# Mutating an antibody Fv against formate dehydrogenase subunit delta

Target, bacterial formate dehydrogenase subunit delta: MRTQREQLLVMLNQIIDNNSYDRSPEQTADATATHLQKFWARSMKQQIIAYMDEDGSELCETGRLAVQKLQSI

Starting binder, with VH and VL each numbered sequentially: VH: QVQLVESGGGLVQPGGSLRLSCAASGLTFSDYAFNWVRQAPGKGLEWVSVIFEGGIVVYADSVKGRFTISRHNSKNTLYLEMNSLRPEDTAVYYCARVLEGEGIRMDVWGQGTTVTVSS VL: DIQLTQSPSSLSASVGDRVTITCQASQDFGFNINWYQQKPGKAPKLLIYDTSKLHTGVPSRFSASGSGTDFTFTISSLQPEDIATYYCQHGIINSGNSKTFGGGTKVEIK

A model of the two together, with the target as the first chain:
């Protein structure tokens, strides 16, 4: 059974994949962070940020960058 | 006074193409994200695609690679270019304005345009 | 993916009856639910946003509430003009997730 954190990671990776066509990792991370900011619930954003602050070991490099950009908003 | 009007629907054979348009009035078009949502005959609502203010797009898996959403801000028009059409794409296609906030809320809808894909 | 299950799929009630529709989310992420009304042959209209807030111009006989995975929509006194299909919707777009709407509840008058 998938935890909420695991489900959020799956959802994040789907967003990254959708935004990666014809883009650099930096551009993909920008687009991903924009998506999270506009359309994820506050609790989802807080949970993914908290996971990165905790250790973030299952975030891919683009995912780490996107969550860092989300925090800067 | 905000109004969305879809056009471009019609009858097309499998493998064919259509381009839908959604003309918007009574709003600052560039400030909003927009969706396409479809409804097959006798079925429920199905989200198809969204385009954000900055031009970022997201597609449902069922249409990814076949459909292209786009916008022309100076013409106040949203587009859906549909290629490689299949019978299961048969539906009424609605455009809908998205208000910003948690999740997507669609406060203004067009009346829809009908796409029929059959041999 | 976050799926919404609406119950019932259809119902018949008399004018003046209290009608309740439920919407259950497959997971709880603290998100809100929106409710739409679609009359036969017409486009959907937003009735309720952010779980419980009435959209502008919506009659007060419509209300909704919920949290976690369990959400309800209520018509306190059914009117003839309320014949429609009602949809719940979460607004969490995952890339590729097309299942943002519930399956709908068709409301008819006896």
């Amino acid at each position: 059974m998938r935890t909420q954190r695991e489900q959020l990671l799956v959802m994040l990776n789907q967003i990254i994949d959708n935004n990666s066509y014809d883009r650099s990792p930096e551009q993909t991370a920008d687009a991903t962070a924009t998506h999270l900011q506009k359309f994820w619930a506050r609790s989802m954003k807080q949970q993914i940020i908290a996971y990165m602050d905790e250790d973030g070991s299952e975030l891919c490099e683009t995912g780490r960058l996107a969550v860092q950009k989300l925090q800067s908003i | 006074q905000v109004q969305l009007v879809e056009s471009g629907g019609g009858l097309v054979q499998p493998g064919g193409s259509l381009r839908l348009s959604c003309a918007a009035s009574g709003l600052t078009f560039s400030d909003y994200a927009f969706n396409w949502v479809r409804q097959a005959p006798g079925k429920g609502l199905e989200w198809v695609s969204v385009i954000f203010e900055g031009g970022i797009v997201v597609y449902a898996d069922s249409v990814k690679g076949r459909f292209t959403i786009s916008r022309h801000n100076s013409k106040n028009t949203l587009y859906l270019e549909m290629n490689s059409l299949r019978p299961e794409d048969t539906a009424v296609y609605y455009c809908a304005r998205v208000l910003e906030g948690e999740g997507i809320r669609m406060d203004v809808w067009g009346q829809g345009t009908t796409v029929t894909v059959s041999s | 993916d976050i799926q919404l299950t609406q119950s019932p799929s259809s119902l018949s009630a008399s004018v003046g009856d209290r009608v309740t529709i439920t919407c259950q989310a497959s997971q709880d992420f603290g998100f809100n639910i929106n409710w739409y009304q679609q009359k036969p042959g017409k486009a959907p209209k937003l009735l309720i946003y952010d779980t419980s807030k009435l959209h502008t111009g919506v009659p007060s006989r419509f209300s909704a509430s919920g949290s976690g995975t369990d959400f309800t929509f209520t018509i306190s006194s059914l009117q003839p003009e309320d014949i429609a299909t009602y949809y719940c919707q979460h607004g969490i777009i995952n890339s590729g997730n097309s299942k943002t709407f519930g399956g709908g509840t068709k409301v008819e008058i006896k």

The structures and binding effects described here, however plausible, are computed rather than measured.

## Variant 1

If VH Gly101→Asp were built, would it outbind the starting sequence?

Prediction: Most likely, yes, so it becomes the parent sequence.

The glycine only grazes target Lys38, and the aspartate has no stable contact. The benefit may be indirect: VH Glu100 now meets target Phe39 and VL Asp1 pairs with target Arg2, though other contacts disappear.

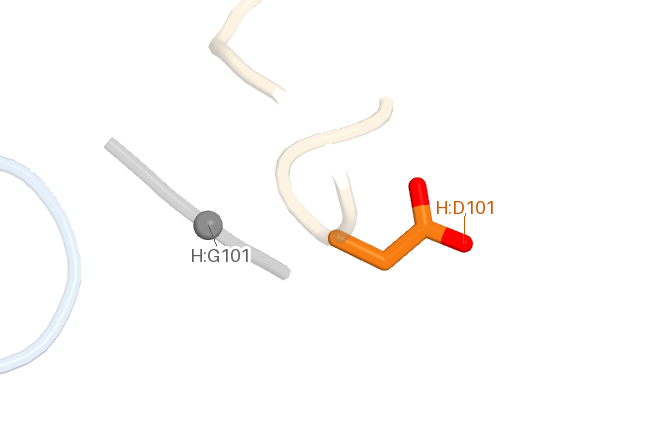
VH Gly101→Asp, old side chain gray and new orange, with no target residue (blue in other close-ups) near enough to draw. Here and below, any dashes link polar atoms that lie close in one sampled model; some don't hold up in repeat predictions, and the text doesn't count them.

## Variant 2

Does VH Phe52→Glu affect binding?

Prediction: It seems to. Binding improves, and the mutation is carried forward.

Like the phenylalanine, glutamate lies against target His35 and Phe39. It adds a hydrogen bond to that histidine and a salt bridge to target Lys38, suggesting that a carboxylate suits this partly polar patch.

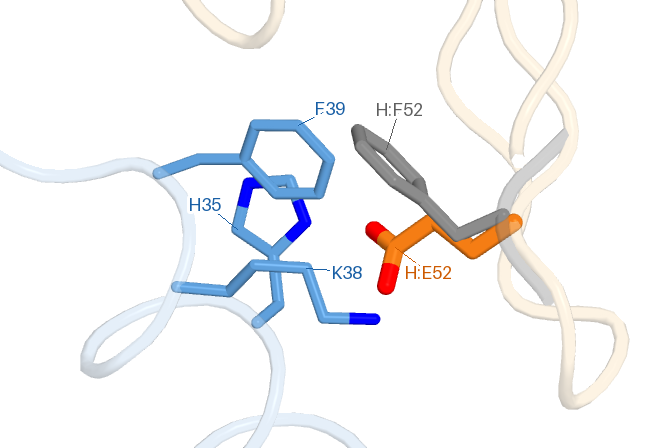
VH Phe52→Glu with target His35, Lys38 and Phe39.

## Variant 3

Tighter or looser binding after VL Phe29→Gln?

Prediction: Much looser. The parent sequence stays.

Phenylalanine nestles against target Gln4, Gln7, Leu8 and Met44. Glutamine keeps only a backbone hydrogen bond to target Ser43, probably because a polar amide cannot replace the ring's broad hydrophobic face.

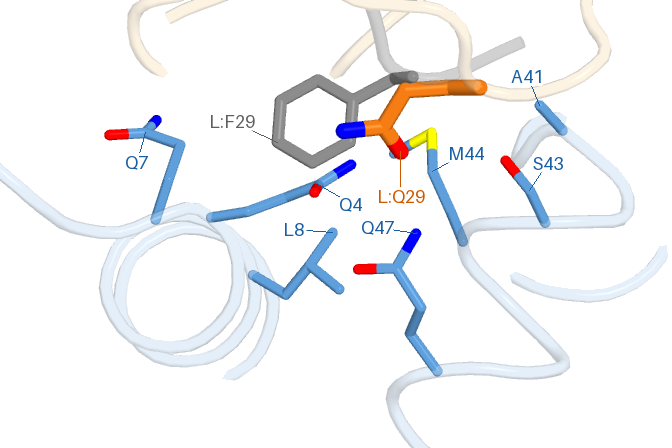
VL Phe29→Gln with target Gln4, Gln7, Leu8, Ser43 and Met44.

## Variant 4

Should you prioritize making VH Ile56→Asp?

Prediction: There is no particular reason to. Binding is about unchanged, and the mutation is dropped.

Isoleucine touches target Asn19, Ala31 and His35, whereas aspartate forms a salt bridge with target Arg23. VH Glu102 gains salt bridges too, but VH Glu52 lets go of target His35. Gains and losses may cancel.

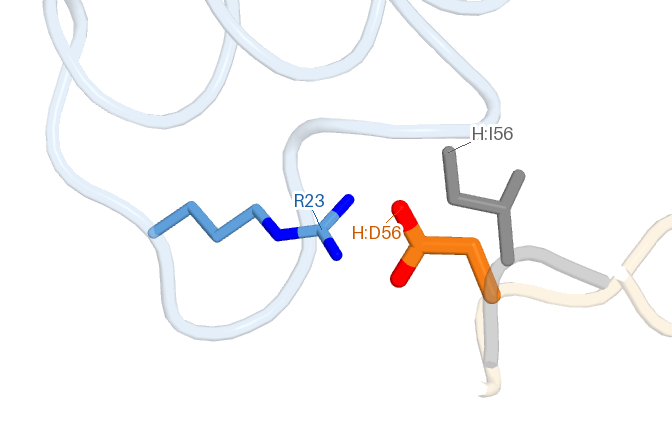
VH Ile56→Asp with target Arg23, the old binder superimposed on the new pose.

## Variant 5

Would you regret ordering VL Gln27→Arg?

Prediction: Not really. Binding is similar, so the parent sequence stays.

Glutamine merely brushes target Gln4 and Gln7. Arginine lies along target Arg2 and Gln7 and hydrogen-bonds to the former's backbone, while VH Glu52 loses its salt bridge. Added contacts need not bring a net gain.

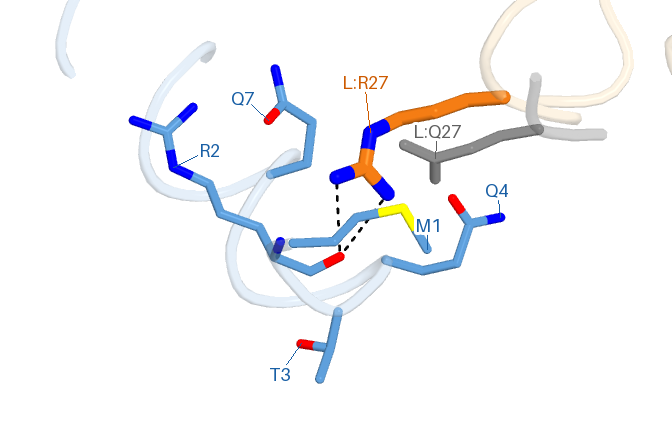
VL Gln27→Arg with target Arg2, Gln4 and Gln7.

## Variant 6

Is VL Ile92→Thr beneficial, detrimental or neutral?

Prediction: Neutral, and it is not kept.

Isoleucine contacts target Met44, while threonine also reaches target Phe39, Trp40 and Ala41. Placing a hydroxyl among these nonpolar groups may offset the wider contact.

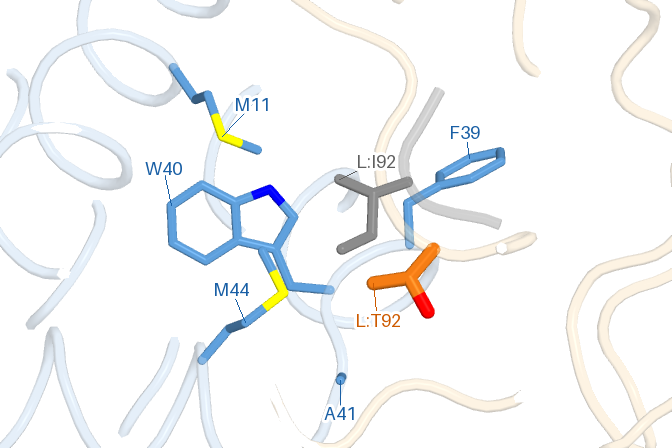
VL Ile92→Thr with target Phe39, Trp40, Ala41 and Met44.

## Variant 7

If VH Ile104→Val were built, would it outbind the parent sequence?

Prediction: Probably not. They would be even, so isoleucine stays.

Both side chains rest on target Phe39, suggesting that isoleucine's extra carbon adds little. The salt bridge from VH Glu52 to target Lys38 disappears without evident cost.

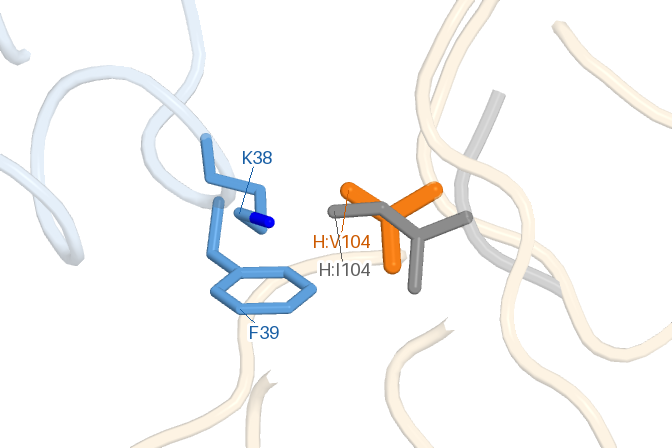
VH Ile104→Val with target Lys38 and Phe39.

## Variant 8

Does VH Ile56→Arg affect binding?

Prediction: It seems to. Binding weakens greatly, and the mutation is dropped.

Isoleucine fits against target Asn19, Ala31 and His35. The variant cannot be placed reliably on the target, so its contacts are unknown. Crowding, or repulsion from nearby target Arg23, is a possible cause.

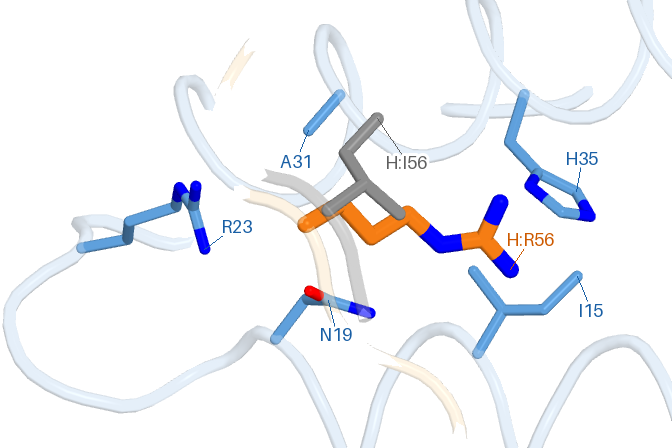
VH Ile56→Arg superimposed on the parent's pose, with target Asn19, Arg23, Ala31 and His35.

## Variant 9

Tighter or looser binding after VL Phe29→Leu?

Prediction: Looser. Phenylalanine stays.

Leucine retains the contacts with target Gln4, Ser43 and Met44 but misses target Gln7 and Leu8. The penalty is milder than with glutamine, suggesting that both hydrophobicity and the ring's reach matter.

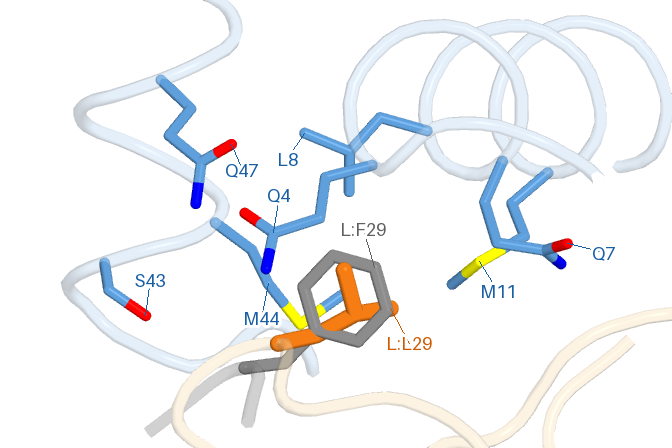
VL Phe29→Leu with target Gln4, Gln7, Leu8, Ser43 and Met44.

## Variant 10

Should you prioritize making VL Ile93→Thr?

Prediction: Not especially. Binding is about the same, and the parent sequence stays.

Isoleucine's packing against target Phe39 gives way to a backbone hydrogen bond to target His35, apparently an even trade.

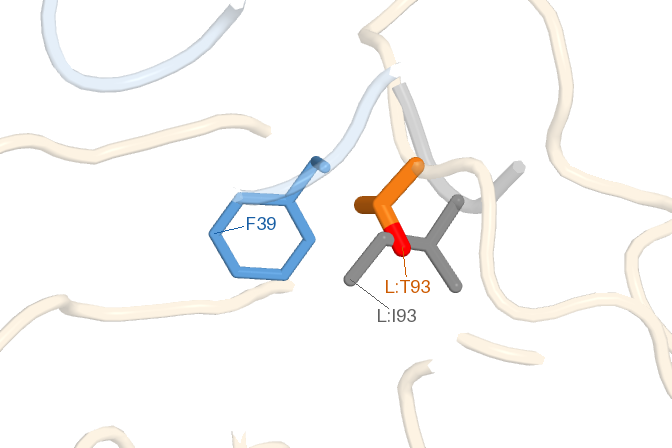
VL Ile93→Thr with target Phe39.

## Variant 11

Would you regret ordering VH Ile56→Val?

Prediction: No. It improves binding and joins the parent sequence.

Isoleucine touches target Asn19, Ala31 and His35, but valine touches only the alanine. VH Lys64 gains a salt bridge to target Asp17 as VH Glu52 loses its own to target Lys38. A smaller nonpolar side chain may let the loop settle more comfortably.

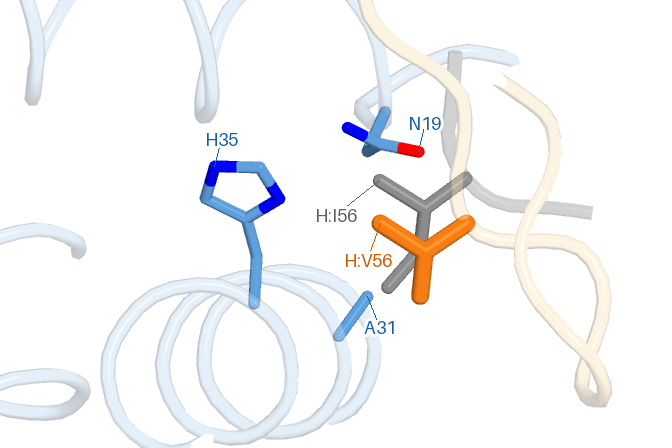
VH Ile56→Val with target Asn19, Ala31 and His35.

## Variant 12

Is VH Ile104→Pro together with VL Ile93→Leu beneficial, detrimental or neutral?

Prediction: Beneficial. Both mutations are carried forward.

Proline keeps the contact with target Phe39. VL Ile93 has no stable contact in this parent, whereas leucine meets target Phe39 and makes a backbone hydrogen bond to target His35. VH Val98 also reaches that phenylalanine. Enclosing its ring may explain the gain, but neither mutation can be credited alone.

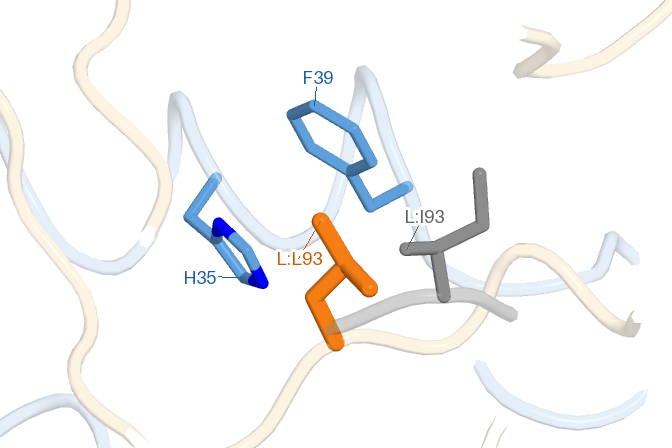
VL Ile93→Leu with target His35 and Phe39.

## Variant 13

If VH Glu52→Ile and VH Val57→Thr were built together, would the variant outbind the parent sequence?

Prediction: Probably not. It would fall short, and neither mutation is kept.

Isoleucine touches target Thr34, Lys38 and Phe39 but lacks glutamate's hydrogen bond to target His35. Threonine preserves valine's backbone bond to target Asn19. The lost hydrogen bond may matter, though either mutation could be responsible.

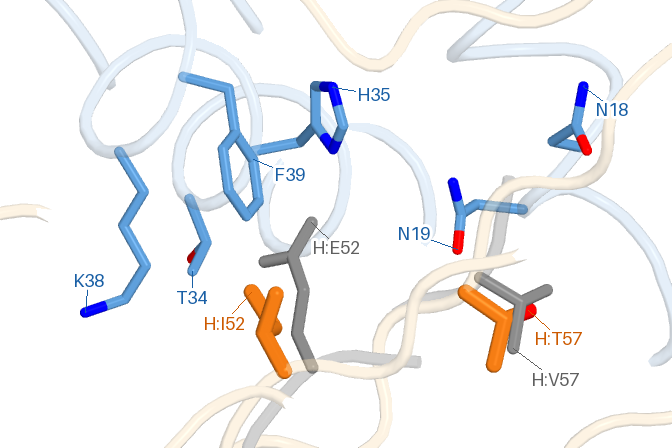
VH Glu52→Ile and VH Val57→Thr with target Asn19, Thr34, His35, Lys38 and Phe39.

## Variant 14

Does VH Val57→Ala affect binding?

Prediction: It seems to. Binding weakens, so valine stays.

The backbone hydrogen bond to target Asn19 survives, and the contacts do not explain the decline. Valine's branched side chain may help hold the local backbone in shape.

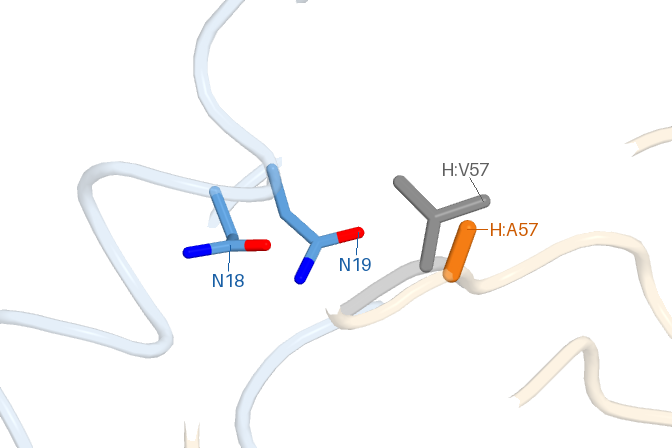
VH Val57→Ala with target Asn18 and Asn19.

## Variant 15

Tighter or looser binding after VL Phe31→Glu?

Prediction: Looser. The parent sequence stays.

Phenylalanine only skims target Ala41, and glutamate finds no lasting partner. However, VL Phe29 loses its bond to target Ser43, and VL Asn94 leaves target Met11. The replaced ring may support neighboring residues that do contact the target.

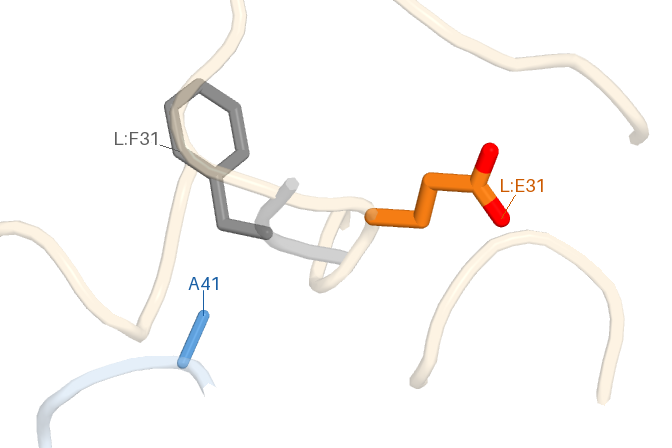
VL Phe31→Glu with target Ala41.

## Variant 16

Should you prioritize making VL Phe29→Gln with VL Gly91→Ile?

Prediction: No. Binding falls sharply, and both are dropped.

Glutamine keeps contact with target Ser43 and Met44 but loses target Gln4, Gln7 and Leu8. Isoleucine, like the glycine, hardly reaches target Phe39. Variant 3 suggests that losing the VL ring could suffice to explain the fall.

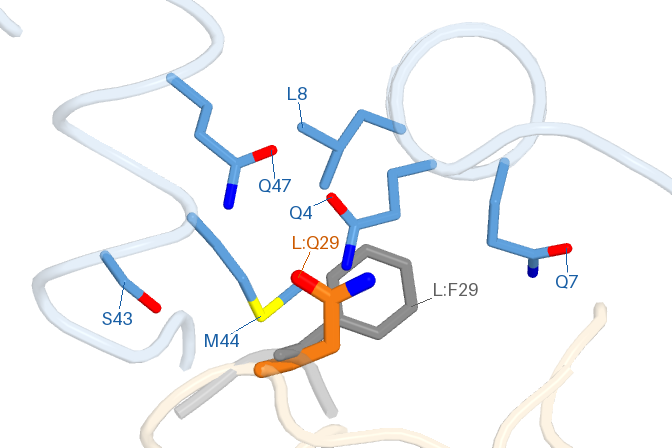
VL Phe29→Gln with target Gln4, Gln7, Leu8, Ser43 and Met44.

## Variant 17

Would you regret ordering VH Val57→Gly with VL Asp28→Gln?

Prediction: Probably. Binding gets much worse, and neither is kept.

Glutamine preserves the backbone bond to target Gln4, while glycine bonds to target Asn18 in place of Asn19. VH Tyr59 loses its bond to target Asn18, and VH Glu52 leaves target His35. Glycine may loosen the loop, although the mutations' effects cannot be separated.

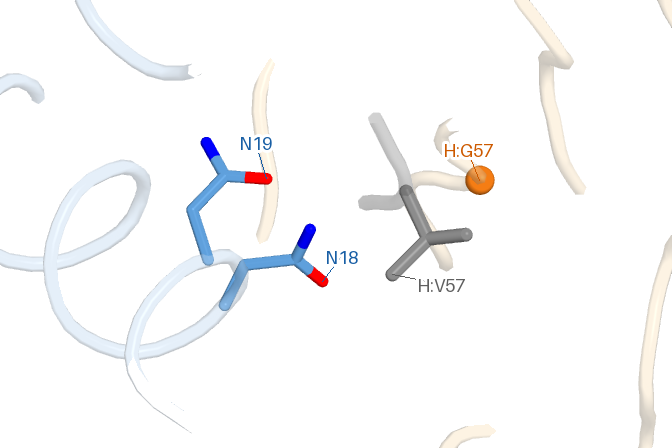
VH Val57→Gly with target Asn18 and Asn19.

## The resulting design

Variant 12 is the best overall and is predicted to bind far better than the start. It carries VH Phe52→Glu, Ile56→Val, Gly101→Asp and Ile104→Pro, plus VL Ile93→Leu.

Final sequence: VH: QVQLVESGGGLVQPGGSLRLSCAASGLTFSDYAFNWVRQAPGKGLEWVSVIEEGGVVVYADSVKGRFTISRHNSKNTLYLEMNSLRPEDTAVYYCARVLEDEGPRMDVWGQGTTVTVSS VL: DIQLTQSPSSLSASVGDRVTITCQASQDFGFNINWYQQKPGKAPKLLIYDTSKLHTGVPSRFSASGSGTDFTFTISSLQPEDIATYYCQHGILNSGNSKTFGGGTKVEIK

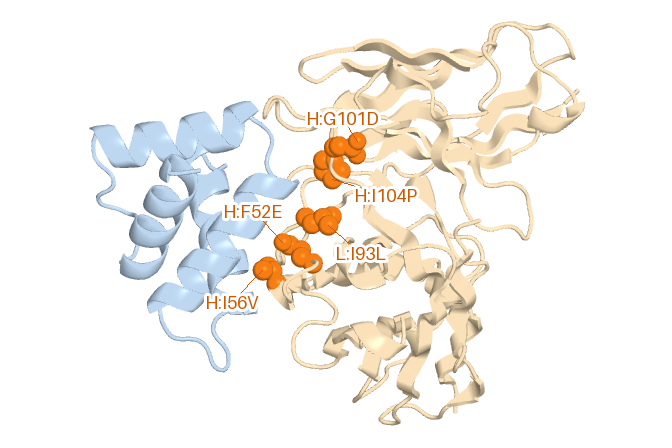
The final complex, target pale blue and binder pale orange, with side chains that differ from the start as orange spheres.

## What this target wants

The predictions favor a large aromatic side chain at VL 29, against target Gln4, Gln7, Leu8 and Met44. They also favor nonpolar company for target Phe39, supplied by VH Val98 and the jointly introduced VH Pro104 and VL Leu93.

In CDR-H2, they favor glutamate at VH 52 beside target His35, a compact nonpolar residue at VH 56 against target Ala31, and valine at VH 57. The final model also has VH Glu53 paired with target Lys38 and VL Asn94 bonded to target Gln14, though neither position is tested. VH Asp101 and VL Phe31 are favored despite little direct contact.

The predictions argue against smaller or polar residues at VL 29, arginine at VH 56, trimming VH Val57, and glutamate at VL 31. Extra contacts alone, as at VL 27 and VL 92, bring no expected gain.